# Fitting a nanobody loop to a DUF4143 protein

A tryptophan lies on a strand of the target, a bacterial DUF4143 domain-containing protein, with tyrosines beside it and a helix nearby. The starting nanobody meets this surface through its CDR3 loop.

Target sequence: MGGAFFEGWVVGETVKAFASLGRKADIYYWRSHDGLEVDLLIQIGTKIHPVEIKLTATPTPHHLKPLNSFRKLAGKDAAEKGLLVCRVKEMKPLPENNLALPWHEFPKWLRGELEKA

Starting nanobody: EVQLLESGGGLVQAGDSLRLSCAASGRTFSIEIVGWFRQAPGKEREFVAAIYWGDGSTYYADSVKGRFTISRDNAKNTVYLQMNSLKPEDTAIYYCAATLDYMLGITYLASLYHYWGQGTQVTVSS

Predicted starting complex, target first:
């Protein structure tokens, strides 16, 4: 599964989840002038959830830098946790209040967050 | 670094027009987006309008759409906010803000803007 296809699938699942609620997807993009990039921002309620999407089973600190940078900048507008959608076997906490999420669990996670909002 | 200086505020009557200016200086070639925000005393800062420096695309808060127009003059490094059909509820301090970050769809979030002007008062009497 190539990276572009993987990202496309996550975006597609996001659009489908919002559509099931009769809504257009509140999805956005951000890139810092220093070159850090968060490809998918999802607004859920009043919070913006930064989502990184990587074809890896082994998250590294570099994968977390864009999530951390966005959350620091956005402050109270950002969700408490940054999300890394990847190939880990099980959901697990990552440093600096981030969460690794197995890609196949992303739709359930998103619907759960939308229900809490 | 970027410095922003607003001008053009004042006291006007409901129904009047007013044009605000935001003059940018310093490293202006690094600006990606300029936005206008406003704040009435005791209230949170509110998004008004934004313009992308590159392609000139514009976005407006629903409360001002159709009445306000944001524009730019690249030769003068100046952004304008033309405010028509002013209402008493438009009374606020208006701030110009700029960000060096590229963003799509979230230009309304004040927290994402790096540089801010000092503000200019707009007062609309009935």
């Amino acid at each position: 599964m190539g990276g572009a296809f993987f990202e496309g699938w996550v975006v597609g699942e996001t659009v489908k989840a919002f559509a099931s609620l009769g809504r257009k997807a509140d999805i956005y993009y951000w890139r810092s002038h220093d070159g850090l990039e968060v490809d998918l921002l999802i607004q859920i309620g009043t919070k913006i959830h930064p989502v990184e999407i990587k074809l890896t089973a082994t998250p590294t600190p570099h994968h977390l830098k864009p999530l951390n940078s966005f959350r620091k900048l956005a402050g109270k507008d950002a969700a408490e946790k940054g999300l890394l959608v990847c190939r880990v076997k099980e959901m697990k906490p990552l440093p600096e209040n981030n969460l690794a999420l197995p890609w196949h669990e992303f739709p359930k996670w998103l619907r759960g967050e939308l229900e809490k909002a | 670094e970027v410095q922003l200086l607003e001008s053009g505020g004042g006291l006007v009557q409901a129904g009047d027009s007013l044009r605000l200016s935001c003059a940018a200086s310093g490293r202006t070639f690094s600006i990606e987006i300029v936005g206008w925000f406003r704040q009435a005393p005791g209230k949170e800062r509110e998004f008004v309008a934004a313009i992308y420096w590159g392609d000139g695309s514009t976005y407006y808060a629903d409360s001002v759409k159709g009445r306000f127009t944001i524009s730019r003059d690249n030769a003068k490094n100046t952004v304008y906010l033309q405010m028509n059909s002013l209402k008493p509820e438009d009374t606020a301090i208006y701030y110009c803000a700029a960000t060096l970050d590229y963003m799509l769809g979230i230009t309304y979030l004040a927290s994402l803007y790096h540089y801010w002007g000092q503000g200019t008062q707009v007062t609309v009497s009935s």

All structures and binding effects here are predicted by a model, and none is an experimental finding. Numbering runs sequentially along each chain, without an antibody scheme. Every binder residue discussed lies in CDR3 and is numbered 100 or above; lower numbers belong to the target. Each variant is made from, and compared with, the incumbent, the best design so far.

## 1. Tyr102Ser

Problem: Binder Tyr102 rests against target Tyr29 and shares a backbone hydrogen bond with Arg31. What does Tyr102Ser do?

Solution: The calculation strongly disfavors it. Serine keeps the backbone bond but loses the Tyr29 contact, suggesting that the aromatic ring supplies important packing.

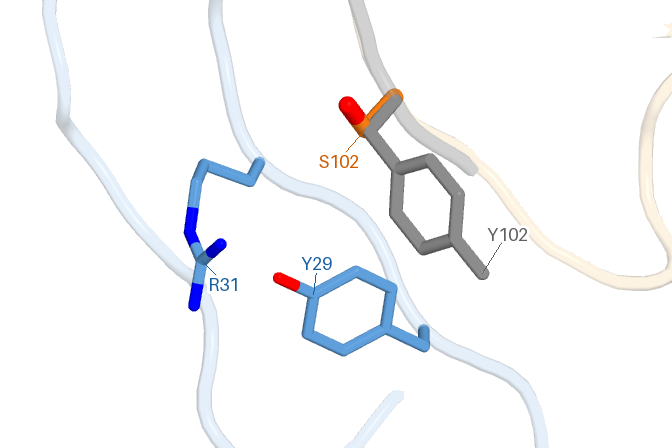
Tyr102Ser, with the old side chain gray, the new one orange, and target Tyr29 and Arg31 blue. These views use one predicted model apiece and draw its polar contacts as dashes; the discussion ignores those that don't recur across predictions.

## 2. Tyr108Leu

Problem: Binder Tyr108 hydrogen-bonds to Gln43 on a target strand. How does Tyr108Leu fare?

Solution: It underperforms in silico. Leucine makes no lasting target contact, probably because it lacks both the reach and the hydroxyl of tyrosine.

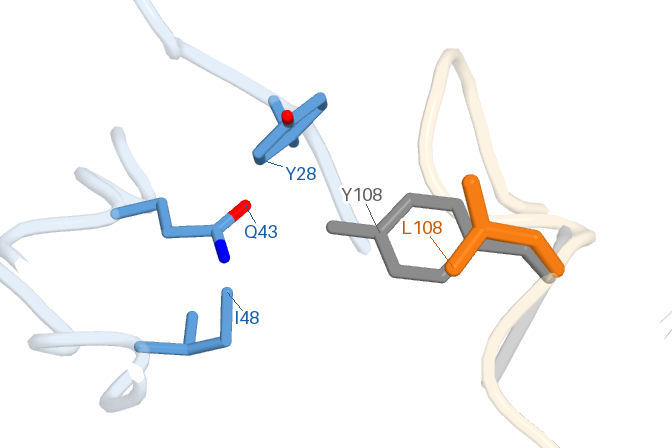
Tyr108Leu with target Tyr28, Gln43 and Ile48.

## 3. Ile106Leu

Problem: Binder Ile106 lies against target Tyr28. What follows from Ile106Leu, which moves the side chain's branch outward?

Solution: This variant scores above the start and becomes the incumbent. Leu106 touches both Tyr28 and Ile48, while binder Met103 gains contact with target Trp30. Leucine's shape likely fits this hydrophobic patch better.

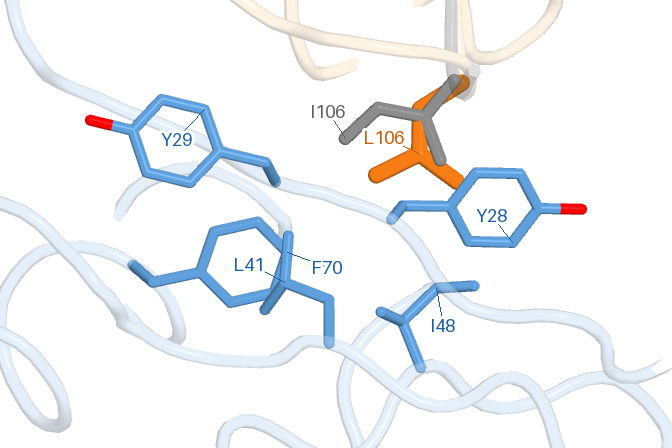
Ile106Leu with target Tyr28, Tyr29, Leu41, Ile48 and Phe70.

## 4. Leu100Gln

Problem: Binder Leu100 leans on His33 in a target loop. What is expected of the polar mutation Leu100Gln?

Solution: It is predicted to be tolerated, without displacing the incumbent. Glutamine also rests on His33, so this contact apparently needs no strongly hydrophobic partner.

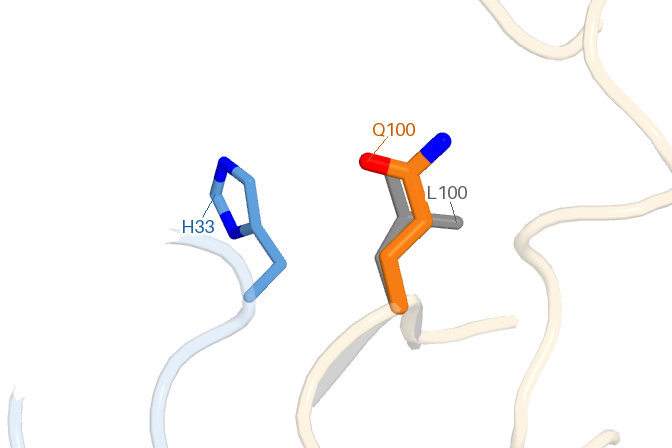
Leu100Gln with target His33.

## 5. Ala110Pro

Problem: Binder Ala110 has no persistent contact with the target. How does Ala110Pro, which restricts the backbone, compare?

Solution: The two score about level, and alanine stays. Proline makes no stable contact either, and the loop seems to accommodate its ring.

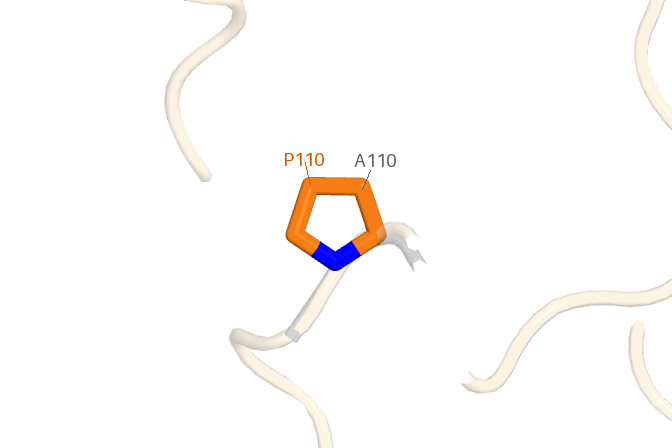
Ala110Pro, with no target residue near enough to draw.

## 6. Leu112Asn

Problem: Binder Leu112 sits against Leu73 and Ala74 of the target helix. What happens with Leu112Asn?

Solution: The mutation is predicted to be severely damaging. The binder can no longer be placed reliably, so no new contacts can be read. A polar amide plausibly cannot replace leucine as a hydrophobic anchor.

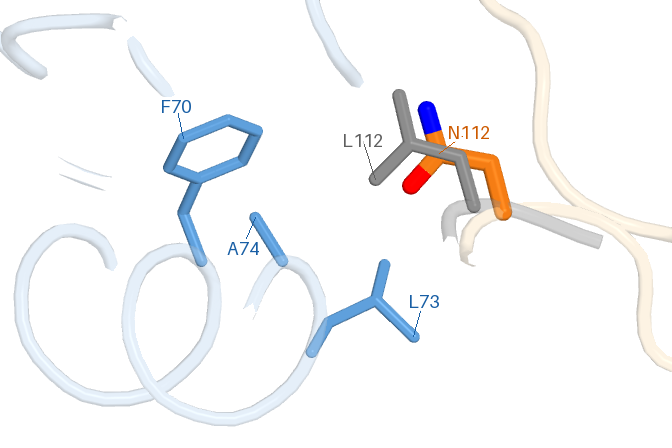
Leu112Asn with target Phe70, Leu73 and Ala74.

## 7. Leu109Arg

Problem: Binder Leu109 contacts target Ile48 and the acidic Asp77. How does Leu109Arg perform?

Solution: It scores below the incumbent. Arginine retains both contacts, forms a salt bridge with Asp77, and hydrogen-bonds to Gln43 and the Thr46 backbone. These gains do not explain the decline; perhaps stripping water from a charge beside Ile48 costs more than they return.

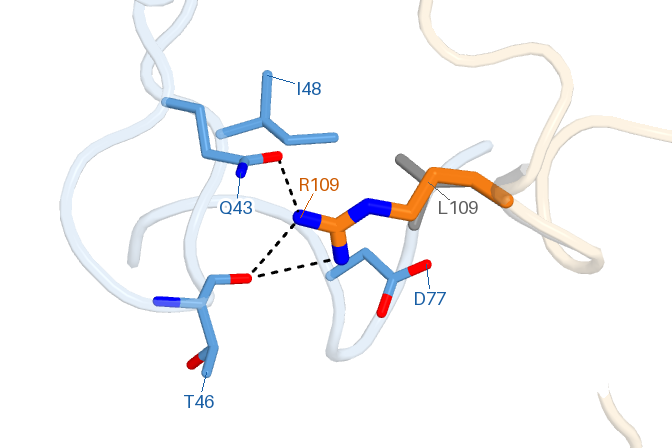
Leu109Arg with target Gln43, Thr46, Ile48 and Asp77.

## 8. Leu100Ala

Problem: Leu100Ala shortens the binder side chain that meets target His33. What is the effect?

Solution: The calculation sees little difference, and leucine remains. Even alanine reaches His33, which, together with the glutamine result, suggests a permissive position.

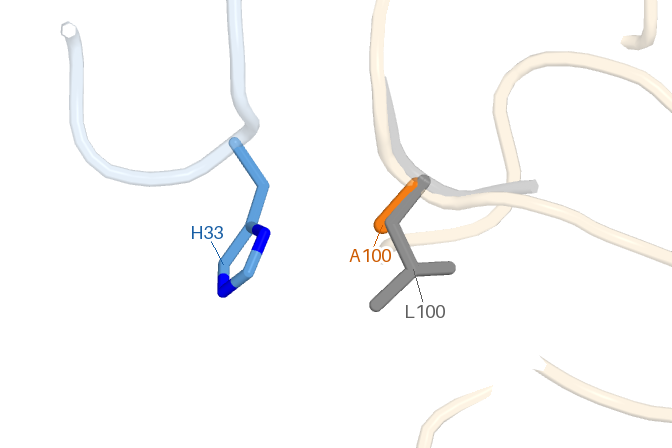
Leu100Ala with target His33.

## 9. Gly105Leu

Problem: Binder Gly105 only grazes target Tyr28. What comes of adding a side chain through Gly105Leu?

Solution: The variant scores far below the incumbent. Leu105 presses against Tyr28, but binder Met103 loses its packing with Trp30, as does Leu104 with Tyr29. The added bulk may push neighboring residues out of position.

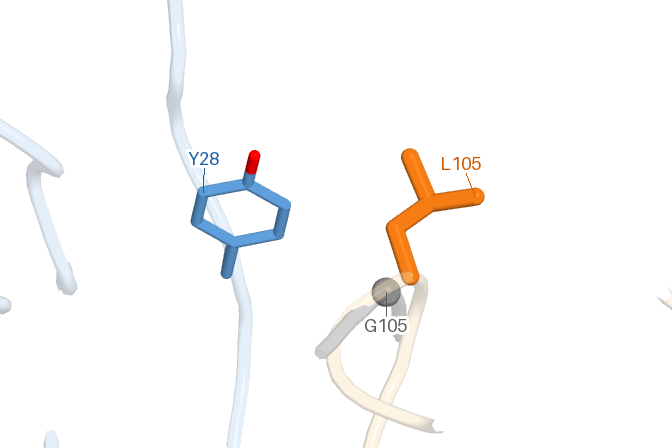
Gly105Leu with target Tyr28.

## 10. Ser111Lys

Problem: Binder Ser111 touches target Ala74 and hydrogen-bonds to its backbone and to Asp77. How does Ser111Lys fare?

Solution: It is expected to hurt. Lysine merely brushes Leu73, Ala74 and Asp77, forming no salt bridge, although binder Leu106 picks up Phe70. A long, charged side chain probably fits poorly beside the helix.

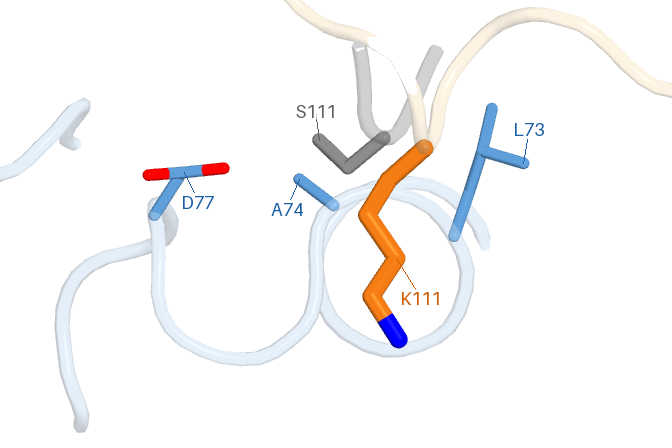
Ser111Lys with target Leu73, Ala74 and Asp77.

## 11. His114Asn

Problem: Binder His114 makes glancing contact with target His33 and Leu73. What does His114Asn change?

Solution: The predicted effect is neutral, so the incumbent stands. Asparagine skims only Leu73, and binder Leu104 loses its packing against Tyr29. The histidine seems to contribute little.

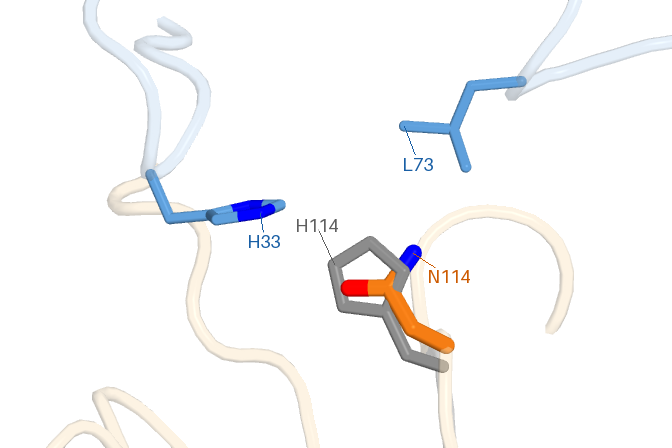
His114Asn with target His33 and Leu73.

## 12. His114Tyr

Problem: His114Tyr puts a larger ring where the binder's histidine lightly meets target His33 and Leu73. What results?

Solution: It roughly matches the incumbent in silico and is not kept. Tyrosine settles against both residues, but the added contact brings no evident benefit, consistent with a peripheral position.

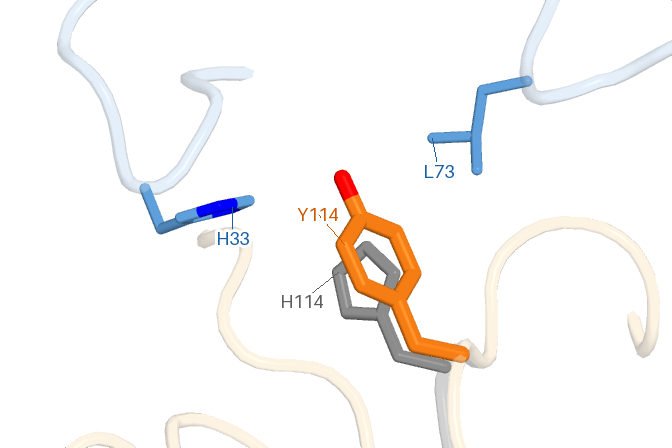
His114Tyr with target His33 and Leu73.

## 13. Leu104Asn

Problem: Binder Leu104 lies against target Tyr29, and their backbones share a hydrogen bond. How does Leu104Asn compare?

Solution: The calculation favors it, and it joins Ile106Leu in the incumbent. Asparagine contacts both Tyr28 and Tyr29 and hydrogen-bonds to the Tyr29 backbone. A compact amide likely suits the strand's exposed polar groups.

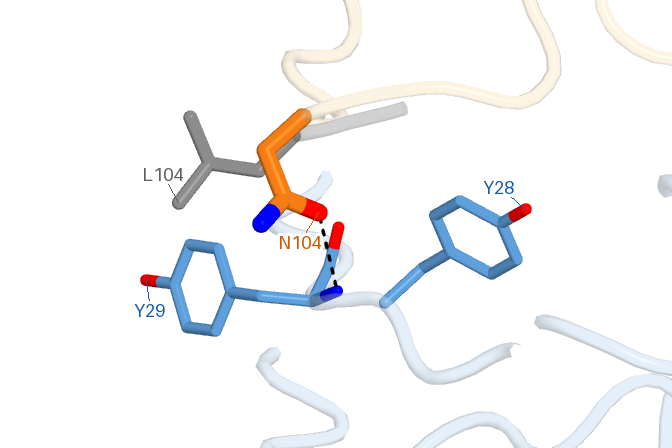
Leu104Asn with target Tyr28 and Tyr29.

## 14. Gly105Ser

Problem: Binder Gly105 still just skims target Tyr28. What does the small side chain of Gly105Ser do?

Solution: It is expected to hurt greatly, although serine rests against Tyr28. Since small and large replacements both score poorly, the loop may need glycine's minimal size or its unusual backbone angles.

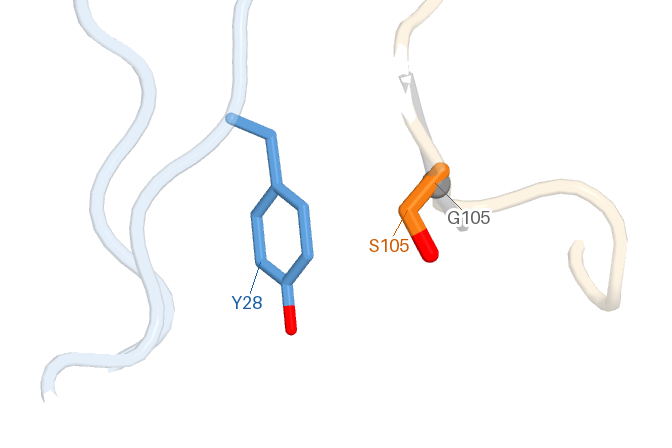
Gly105Ser with target Tyr28.

## 15. Ser111Thr

Problem: Binder Ser111 hydrogen-bonds to target Asp77 and the Ala74 backbone. What happens when Ser111Thr adds a methyl group?

Solution: The variant scores about even and is not adopted. Threonine preserves both bonds and extends its packing from Ala74 to Lys76 and Asp77, while binder Met103 loses Trp30. The gains and the loss may cancel.

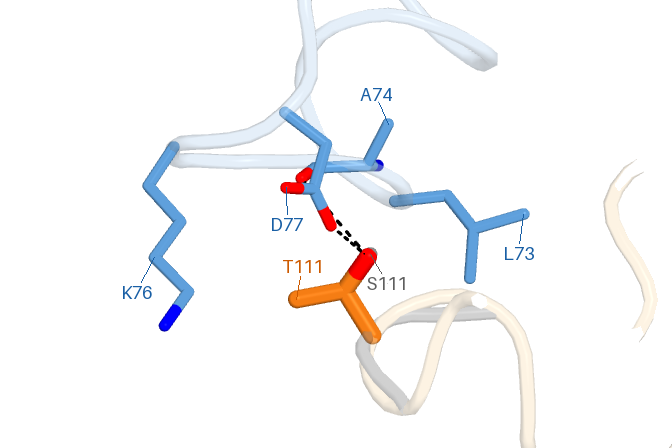
Ser111Thr with target Leu73, Ala74, Lys76 and Asp77.

## 16. Ser111Gly

Problem: Ser111Gly removes the side chain of the binder residue bonded to target Ala74 and Asp77. How does it perform?

Solution: It outperforms the incumbent in silico and is carried forward. Glycine gives up those hydrogen bonds and only grazes Leu73, and binder Leu112 loses Ala74. However, binder Met103 now reaches target Leu41, Phe70 and Leu73. Glycine may let the loop settle so that methionine fills this hydrophobic patch, outweighing the lost bonds.

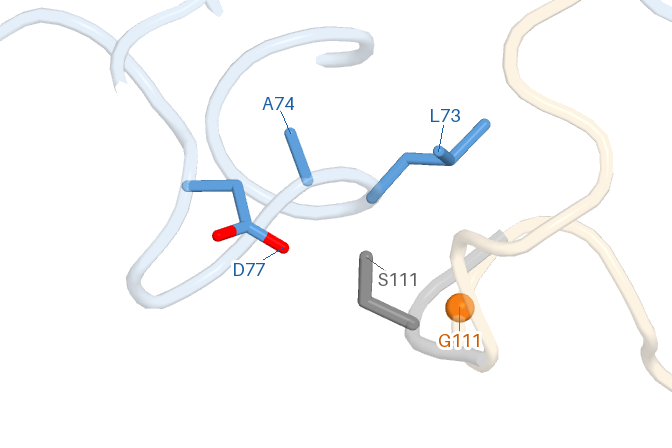
Ser111Gly with target Leu73, Ala74 and Asp77.

## 17. Asn104Arg

Problem: Binder Asn104 contacts target Tyr28 and Tyr29 and hydrogen-bonds to the latter's backbone. What follows from Asn104Arg?

Solution: The calculation disfavors it, so asparagine stays. Arginine scarcely meets either tyrosine and loses the hydrogen bonding. Binder Met103 leaves Leu41, Phe70 and Leu73, though His114 gains His33. Longer than leucine or asparagine, and charged, arginine probably unseats this stretch of loop.

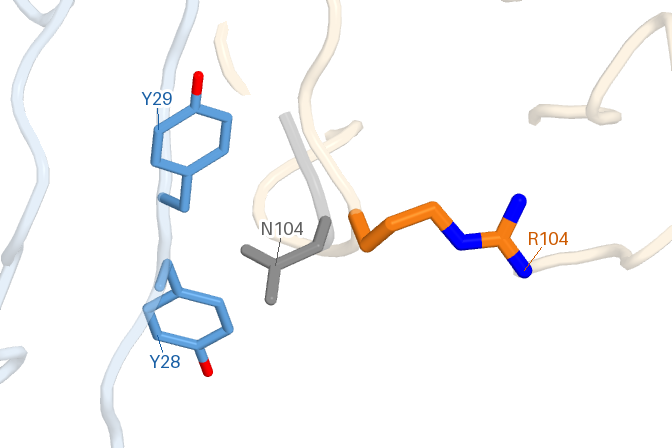
Asn104Arg with target Tyr28 and Tyr29.

## What this target wants from a binder

The best design carries Leu104Asn/Ile106Leu/Ser111Gly. It scores far above the start, and its interface is predicted with confidence.

Final nanobody: EVQLLESGGGLVQAGDSLRLSCAASGRTFSIEIVGWFRQAPGKEREFVAAIYWGDGSTYYADSVKGRFTISRDNAKNTVYLQMNSLKPEDTAIYYCAATLDYMNGLTYLAGLYHYWGQGTQVTVSS

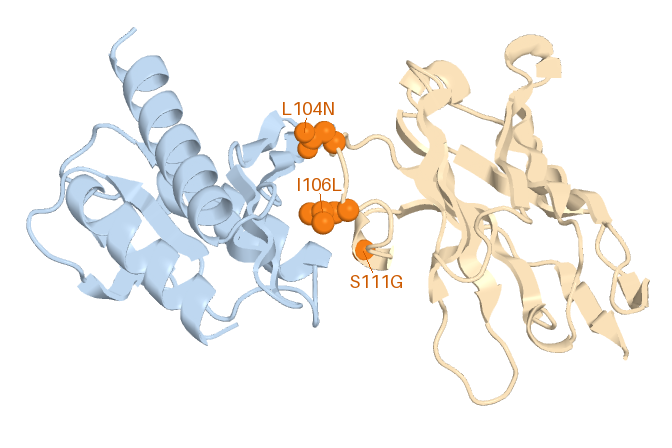
The final complex, with the target pale blue, the binder pale orange, and side chains that differ from the start as orange spheres.

Along the target's aromatic strand, the predictions favor a ring at binder position 102, a compact amide at 104 and glycine at 105. They also favor leucines at 106, 109 and 112 for the surface around target Ile48 and Leu73, and tyrosine at 108 to reach Gln43. Glycine is preferred at 111, apparently because it helps binder Met103 pack among target Trp30, Leu41, Phe70 and Leu73. Binder Asp101 hydrogen-bonds to target Trp30 and His33, but neither it nor Met103 is mutated, so their importance is inferred from contacts.

Positions 100, 110 and 114 accept the replacements tried without clear gain. The predictions argue against a side chain at 105, serine at 102, leucine at 108, asparagine at 112, and long, positively charged residues at 104, 109 or 111, even where target Asp77 offers an opposite charge.